Substitutions in a nanobody against a VLRF1 domain

One alanine, exposed on a target helix, lies against a cluster of aromatic side chains from the starting nanobody. The target is the Actinobacteria/chloroflexi VLRF1 release factor domain-containing protein of Candidatus Phosphoribacter hodrii. Every structure and binding change here comes from computation, not laboratory measurement.

Target: MSHRLLEHPEAAVEAGDTVTTVRWDGGGARCEWFRADPLGLVLIRRGGYAVGLARGGVLQTSKAGRRHVQGRTAAGGWSQQRFARRRENQADALVEAVVGHVERILVKGEGGIPDGLVLGGDRALAAAVLADPRCRALRDLPRRELPDLPDPDARVLAEALRRGRSVWIVPVPQPS

Starting nanobody: EVQLVESGGGLVQAGGSLRLSCVASGITKSLKFMAWYRQPPGNERDWVATIYGDVTTYADSVKGRFTVSRDNAKNTLYLQMNSLEPEDTATYYCWDGMRDIWGQGTLVTVSS

In silico complex, binder last:
């Protein structure tokens, strides 16, 4: 908590199990906790993926992989068609590979189904992964989403775990 | 050549409805992996909805109000937007996830 909260003795506090809202004259903050444990992580972009299961803030099982991804560059009229065709094959292979890892680590693993998820990277790719029937058990779990992560690898997975377990503090909009 | 062209945007009053269309040209395969994104004025592009195979998924902010559908015979993706709110004002983009191709966008403005 910052020193600014201590300077507002008239602050109104609404405390819940996972959200606490503090309001004061001219401002406010919402503090959000995510207490899911075990915690599953599914990070996916075209440039890479990472899947992990954590207990008590420690990764128990994980898998990360990188992909060479064709960029959307204006190299010439014919190059966009070749890129589109190559990217088409890569998207299916990526989603299938990540679904396989998610099933192995988060659905059928010795750790059992996690109590919640951290999803990161490309939101549409993550949605595609969770759309697979093998991931059905994960779809209704509580989740946190980290869309601004760089291409996933082992380091990004560890960072996503730290961020996913942290308290999120969000400014409260003023009433209008 | 492969292109996505959105249409159907415009000005609508709060509580109204619009249907956006995204026509894919130069594609001979099904539209297996498609999504809608939107970019509110002065803000980052936000994910709205995804269709992957037969499964649709929605952002919490639009769930229950927006519906994605697809007509493979016409190579067209649709976004039906109901109960529109001023916060839905944005440029809406169609995205082909199989090919990583974006459309040019169509502007939706929801007035009070």
């Amino acid at each position: 908590m910052s020193h600014r909260l201590l300077e507002h003795p008239e602050a109104a506090v609404e405390a819940g199990d996972t959200v606490t809202t503090v309001r004061w004259d001219g401002g406010g903050a919402r503090c959000e906790w995510f207490r899911a444990d075990p915690l599953g992580l599914v990070l996916i972009r075209r440039g890479g993926y990472a899947v992990g299961l954590a207990r008590g803030g420690v990764l128990q099982t994980s898998k990360a992989g990188r992909r060479h991804v064709q960029g959307r560059t204006a190299a010439g009229g014919w190059s966009q068609q070749r890129f589109a065709r190559r990217r088409e094959n890569q998207a299916d292979a990526l989603v299938e590979a990540v679904v396989g890892h998610v099933e192995r680590i988060l659905v059928k693993g010795e750790g059992g189904i996690p109590d919640g998820l951290v999803l990161g990277g490309d939101r549409a790719l993550a949605a595609a992964v969770l759309a697979d029937p093998r991931c059905r058990a994960l779809r209704d779990l509580p989740r946190r989403e980290l869309p601004d992560l760089p291409d996933p690898d082992a380091r990004v997975l560890a960072e996503a775990l730290r961020r996913g377990r942290s308290v999120w503090i969000v400014p409260v909009p003023q009433p209008s | 050549e492969v292109q996505l062209v959105e249409s159907g945007g415009g000005l609508v009053q709060a509580g109204g409805s619009l249907r956006l269309s995204c026509v894919a040209s130069g594609i001979t395969k099904s539209l297996k992996f498609m999504a809608w994104y939107r970019q509110p004025p002065g803000n980052e592009r936000d994910w709205v909805a995804t269709i992957y195979g037969d499964v649709t998924t929605y952002a919490d902010s639009v769930k229950g109000r927006f519906t994605v559908s697809r007509d493979n015979a016409k190579n067209t993706l649709y976004l039906q937007m109901n109960s529109l709110e001023p916060e839905d004002t944005a440029t809406y983009y169609c995205w082909d996830g199989m090919r990583d191709i974006w459309g040019q966008g169509t502007l939706v403005t929801v007035s009070s």

That alanine is target A124, part of a helical patch with L125, A127, A128 and A131. Nearby lie the target's acidic E88 and D92 and basic R46, R72 and R87. Numbering is sequential along each chain, without an antibody scheme. Substitutions are always in the binder, and each design is compared with the baseline, the best design so far.

1. Q: T57 in CDR2 touches target A127, and M98 in CDR3 touches target D92. Does T57V+M98F reduce predicted affinity? A: No, it raises it, and both substitutions enter the baseline. V57 adds target A131, F98 adds target E88, and binder D60 and K63 form salt bridges with target R143 and D140. Valine plausibly suits the nonpolar alanines better than threonine, though neither substitution is tested alone.

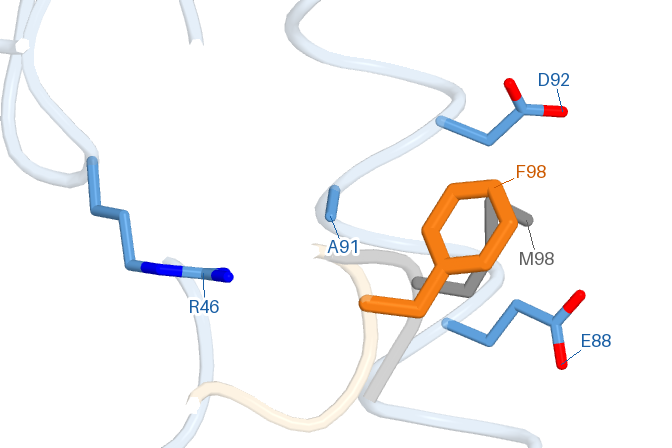
M98F beside target R46, E88, A91 and D92, with the old side chain gray, the new one orange and target residues blue. Here and below, any dashes link polar atoms that lie close in one sampled model; some don't hold up in repeat predictions, and the text doesn't count them.

2. Q: F33 in CDR1 covers target A124, L125 and A128, while F98 meets target E88 and D92. Is F33S+F98K neutral for predicted binding? A: No, it is highly detrimental, and no reliable complex emerges. Serine may leave the nonpolar patch uncovered.

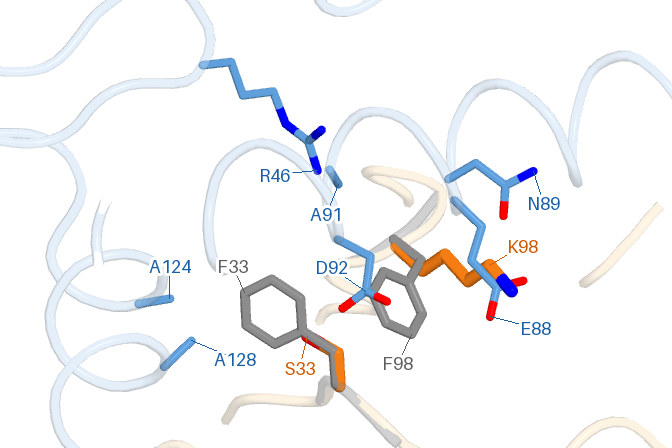
F98K and F33S on the baseline pose, with target E88, D92, A124 and A128.

3. Q: Y52 in CDR2 hydrogen-bonds to target D92 and touches V95 and A128. G97's backbone bonds to target R46, and F98 lies against the acids. True or false: Y52V+G97A+F98S boosts predicted affinity. A: False; it falls sharply, and the placement becomes uncertain. Losing both rings probably removes useful packing, and alanine may crowd the glycine's position.

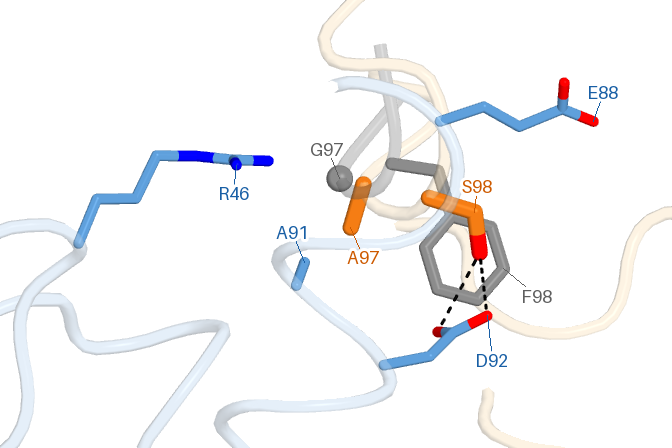
F98S and G97A near target R46, E88, A91 and D92.

4. Q: In CDR2, T50 rests on target A127 and V55 on A131; F98 meets the acids. Does T50K+V55I+F98Y impair predicted binding? A: Yes, severely, with no dependable docking. A long, charged lysine against the alanine patch seems the likeliest culprit, as the other changes are conservative.

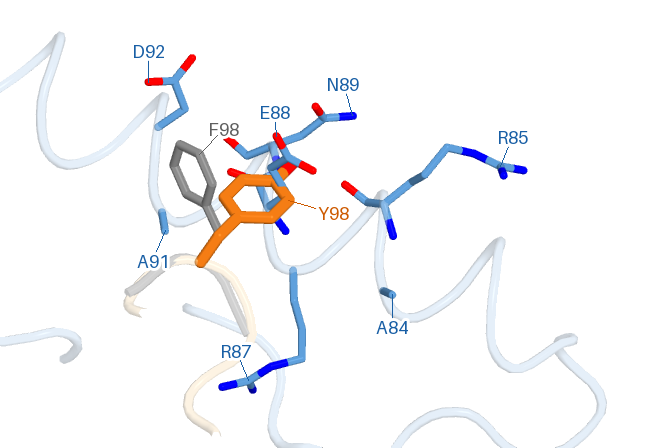
F98Y on the baseline pose, near target E88, A91 and D92.

5. Q: T50 touches target A127 and F98 the acids. D100 in CDR3 forms salt bridges with target R46 and R87 and a backbone bond with R72. How does T50R+F98W+D100S affect the predicted thermodynamic favourability of binding? A: It drops steeply, and the complex is unresolved. Adding charge beside alanines and removing the arginines' acidic partner could both hurt.

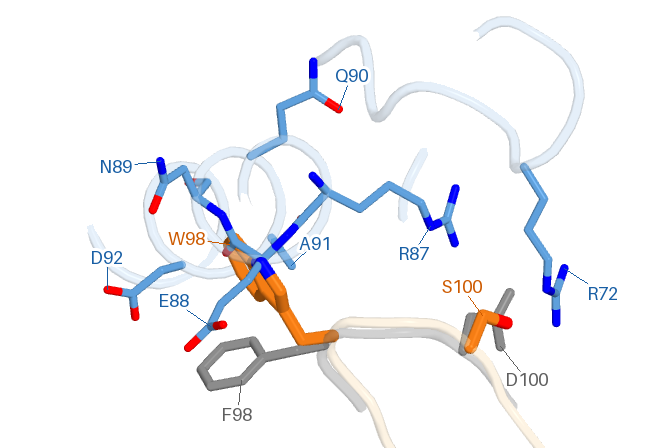
F98W and D100S on the baseline pose, with target R72, R87, E88 and D92.

6. Q: S30 in CDR1 has no lasting contact, Y52 meets target D92, V95 and A128, and Y58 in CDR2 bonds through its backbone to target R143. Does S30Q+Y52H+Y58F reduce predicted affinity? A: No, it leaves it about as is, and the baseline stays. Q30 remains free, H52 keeps only A128, and F58 preserves the backbone bond. Binder K29 gains a salt bridge to target E88 as K32 loses one to D92. Neither tyrosine hydroxyl seems essential.

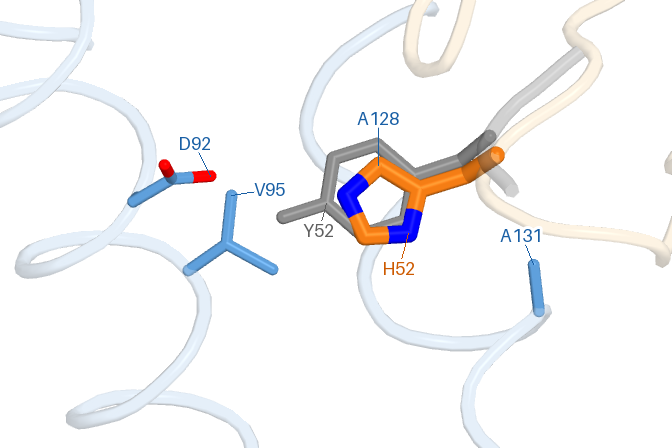
Y52H near target D92, V95, A128 and A131.

7. Q: V57 spans target A127 and A131, and F98 spans target E88 and D92. Is V57S+F98I neutral for predicted binding? A: No, it is strongly detrimental. S57 only grazes A127, I98 retains just E88, and binder D60 and K63 lose their salt bridges. Reduced coverage at both positions probably loosens the interface.

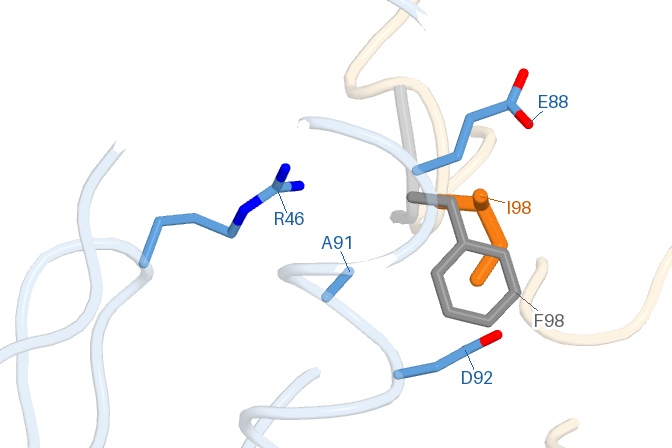
F98I beside target R46, E88, A91 and D92.

8. Q: V55 touches target A131, G97 bonds to target R46, and D100 pairs with target R46 and R87. True or false: V55D+G97Q+D100Y boosts predicted affinity. A: False; it plunges, leaving no trustworthy arrangement. An acid leaves the arginines and another appears beside an alanine, both plausibly poor trades.

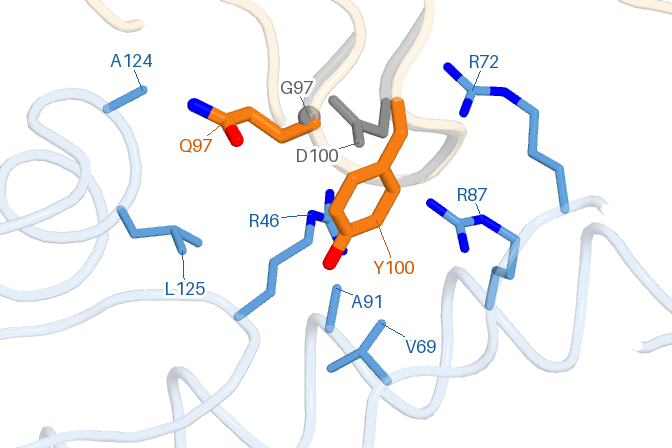
D100Y and G97Q on the baseline pose, with target R46, R72 and R87.

9. Q: T50 sits on target A127, while R99 in CDR3 now only brushes target R87. Does T50M+R99K impair predicted binding? A: Yes, greatly, and the docking is uncertain. Since lysine preserves the charge at a marginal contact, suspicion falls on methionine, which may be too long for position 50.

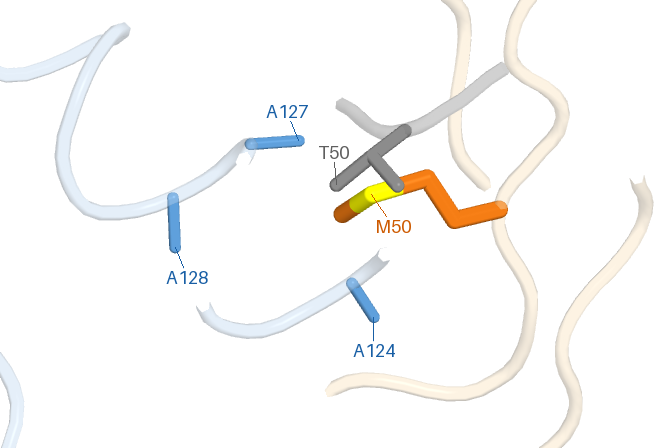
T50M near target A124, A127 and A128.

10. Q: The backbones of Y58 and G97 bond to target R143 and R46, respectively. How does Y58F+G97D affect the predicted favourability of binding? A: It falls steeply, with no reliable placement. Y58F is tolerated in design 6, which points to G97D. Even beside an arginine, aspartate may lack room or distort the loop.

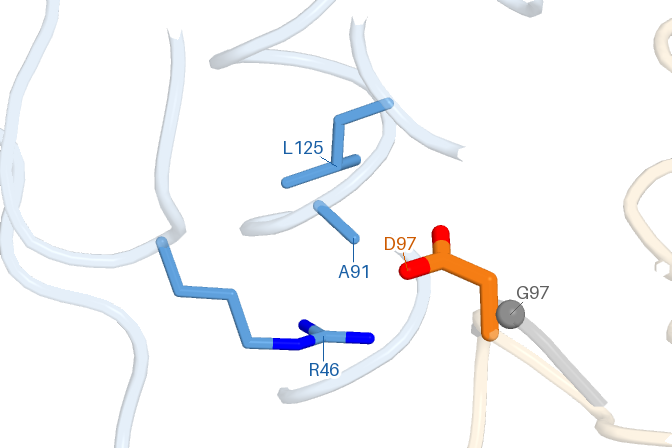
G97D on the baseline pose, near target R46, A91 and L125.

11. Q: F33 covers target A124, L125 and A128, and G97 bonds to target R46. Does F33P+G97Q reduce predicted affinity? A: Yes, drastically, and no convincing complex forms. Proline sacrifices reach and constrains the backbone, while glutamine adds bulk in place of glycine; either could be responsible.

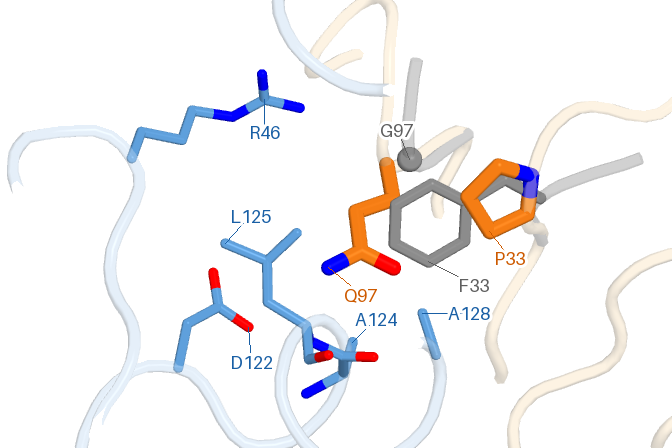
F33P and G97Q on the baseline pose, with target R46, A124, L125 and A128.

12. Q: T50 touches target A127, and F98 touches target E88 and D92. Is T50N+F98K neutral for predicted binding? A: No, it is very detrimental. N50 bonds to the backbone of target A124, and K98 forms salt bridges with both acids. However, binder K32 and Y52 lose their bonds to target D92, and V57 leaves target A131. The new bonds may simply displace existing ones, though the contacts hardly explain so large a loss.

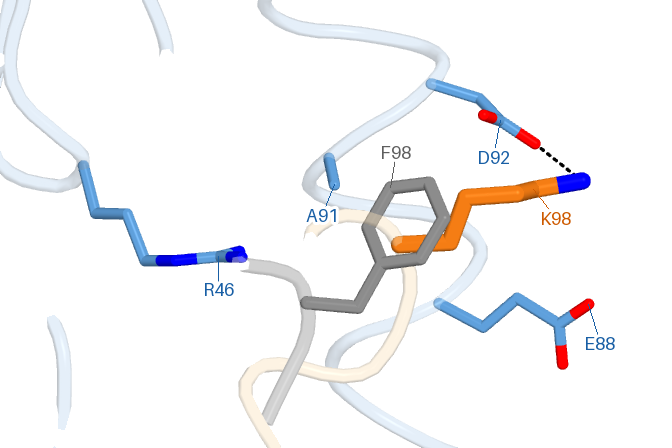
F98K beside target R46, E88, A91 and D92.

13. Q: F33 covers target A124, L125 and A128, F98 meets the acids, and R99 brushes target R87. True or false: F33M+F98R+R99H boosts predicted affinity. A: True, it goes up, and all three join the baseline. M33 trades target A124 for V95. R98 forms salt bridges with target E88 and D92 and touches A91, while H99 touches target A84 and hydrogen-bonds to E88. Binder T50 gains a bond to target A124's backbone. Flexible nonpolar packing and better pairing with the acids may cooperate, but design 12 warns against crediting charge alone.

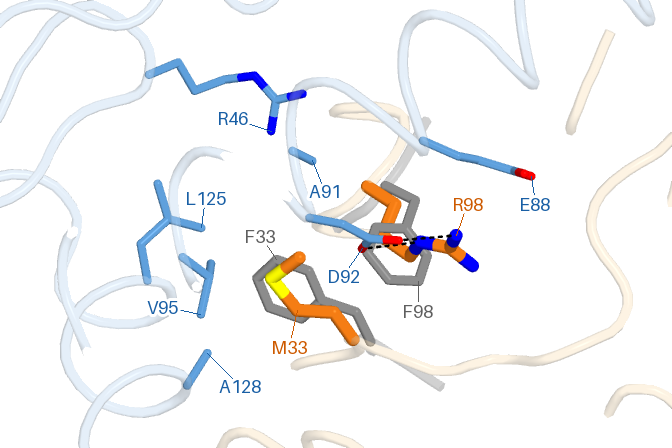
F98R and F33M with target E88, A91, D92, V95, L125 and A128.

14. Q: Y52 now covers target V95, A128 and A131, V57 covers target A127, L130 and A131, and R98 bridges the acids. Does Y52W+V57I+R98P impair predicted binding? A: Yes, heavily, leaving the pose undetermined. Proline cannot supply those salt bridges, and the larger CDR2 residues may crowd the helix.

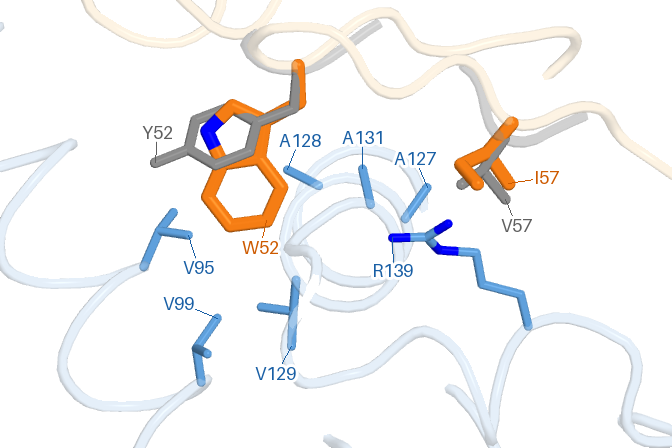
Y52W and V57I on the baseline pose, near target V95, A127, A128 and A131.

15. Q: G53 and T56 in CDR2 make no persistent contacts, while H99 meets target A84 and E88. How does G53K+T56P+H99R affect the predicted favourability of binding? A: It is essentially unaffected, so the baseline stands. K53 forms a salt bridge with target D132, R99 forms one with target E88, and P56 stays clear. Binder I27 loses target A84. The extra charge pairs may be too exposed to contribute much.

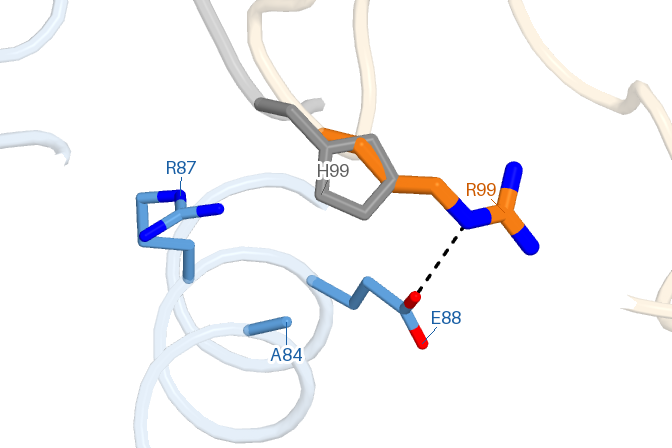
H99R near target A84, R87 and E88.

16. Q: Y58's backbone bonds to target R143, H99 meets target A84 and E88, and I101 in CDR3 touches target R72. Does Y58E+H99R+I101P reduce predicted affinity? A: Yes, it reduces it. The binder shifts, E58 and P101 have no stable contacts, and R99 only grazes target R46. Since design 15 tolerates H99R, the other substitutions are likelier causes, perhaps by releasing the interface's edges.

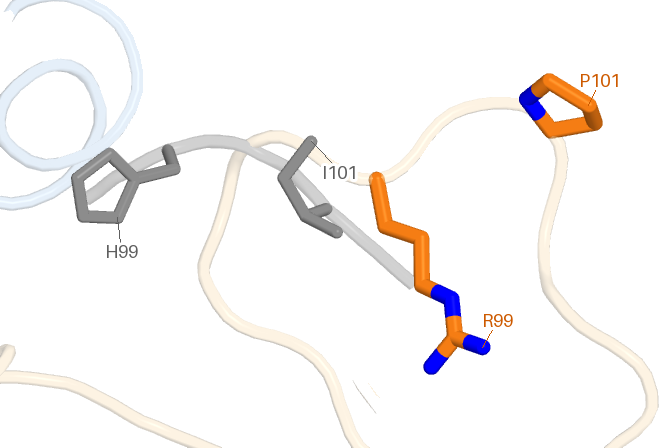
H99R and I101P with the old binder laid onto the new pose, and no target residue near enough to draw.

17. Q: Y52 and V57 lie across the target's nonpolar patch, including A127, A128 and A131, and G97 bonds to target R46. Is Y52S+V57P+G97T neutral for predicted binding? A: No, it is highly detrimental. T97 keeps the backbone bond, but S52 retains only A128, P57 only A127, and binder T50 loses its contacts. CDR2 appears to lose much of its hold on the helix.

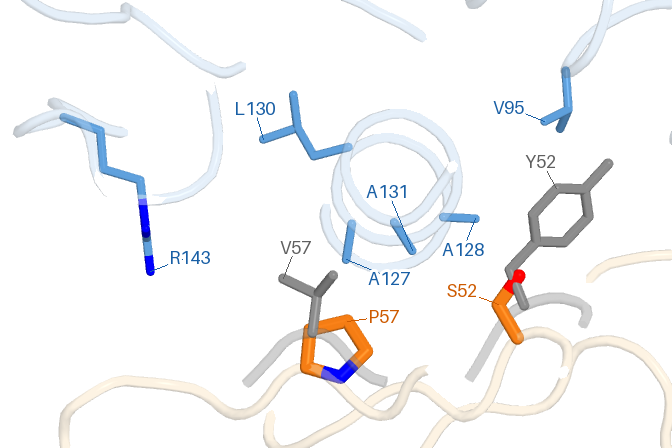
V57P and Y52S near target V95, A127, A128, L130 and A131.

18. Q: V55 touches target A131, and Y58's backbone bonds to target R143. True or false: V55W+Y58F boosts predicted affinity. A: False; it drops sharply. W55 reaches target P133 and R139 as well, but F58 loses its bond and binder M33 leaves target A128. Given design 6's tolerance of Y58F, the bulky tryptophan probably disturbs the fit.

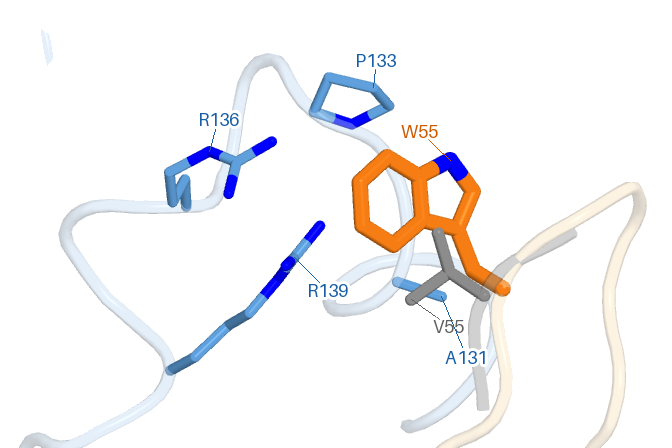
V55W beside target A131, P133, R136 and R139.

The best overall is design 13, carrying F33M+T57V+M98R+R99H relative to the start. Its interface is confidently modelled and its predicted binding is far better.

Final nanobody: EVQLVESGGGLVQAGGSLRLSCVASGITKSLKMMAWYRQPPGNERDWVATIYGDVTVYADSVKGRFTVSRDNAKNTLYLQMNSLEPEDTATYYCWDGRHDIWGQGTLVTVSS

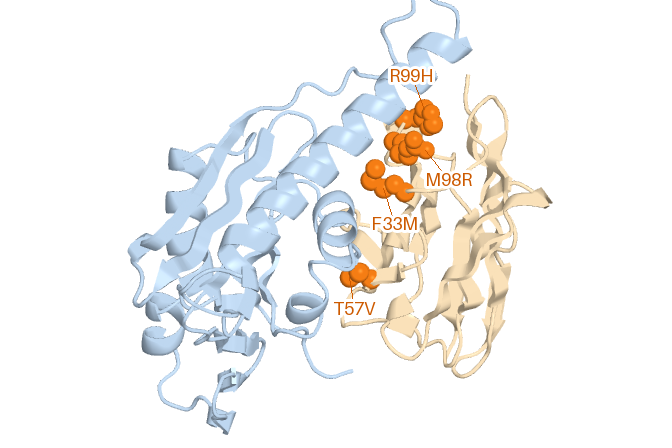
The final complex, target pale blue and binder pale orange, with side chains that differ from the start as orange spheres.

The predictions favor close, mostly nonpolar coverage of the target's helical patch from A124 to A131. Binder Y37, W47 and W95 surround target A124, with flexible M33, compact T50, V55 and V57, and a ring at 52 covering the neighbouring surface. Target E88 and D92 are best served by binder K32, R98 and H99, although arginine is also tolerated at 99. Binder G97 and D100 face target R46, while Y58's backbone and acidic D60 hold target R143.

The predictions argue against replacing G97 or D100, putting long or charged residues at 50, adding great bulk or an acid at 55, or using serine or proline at 33 or 57. Because substitutions always come in groups, these preferences remain inferences. Across the designs, new salt bridges do not reliably improve predicted binding, and preserving the fit against the alanines appears to matter more.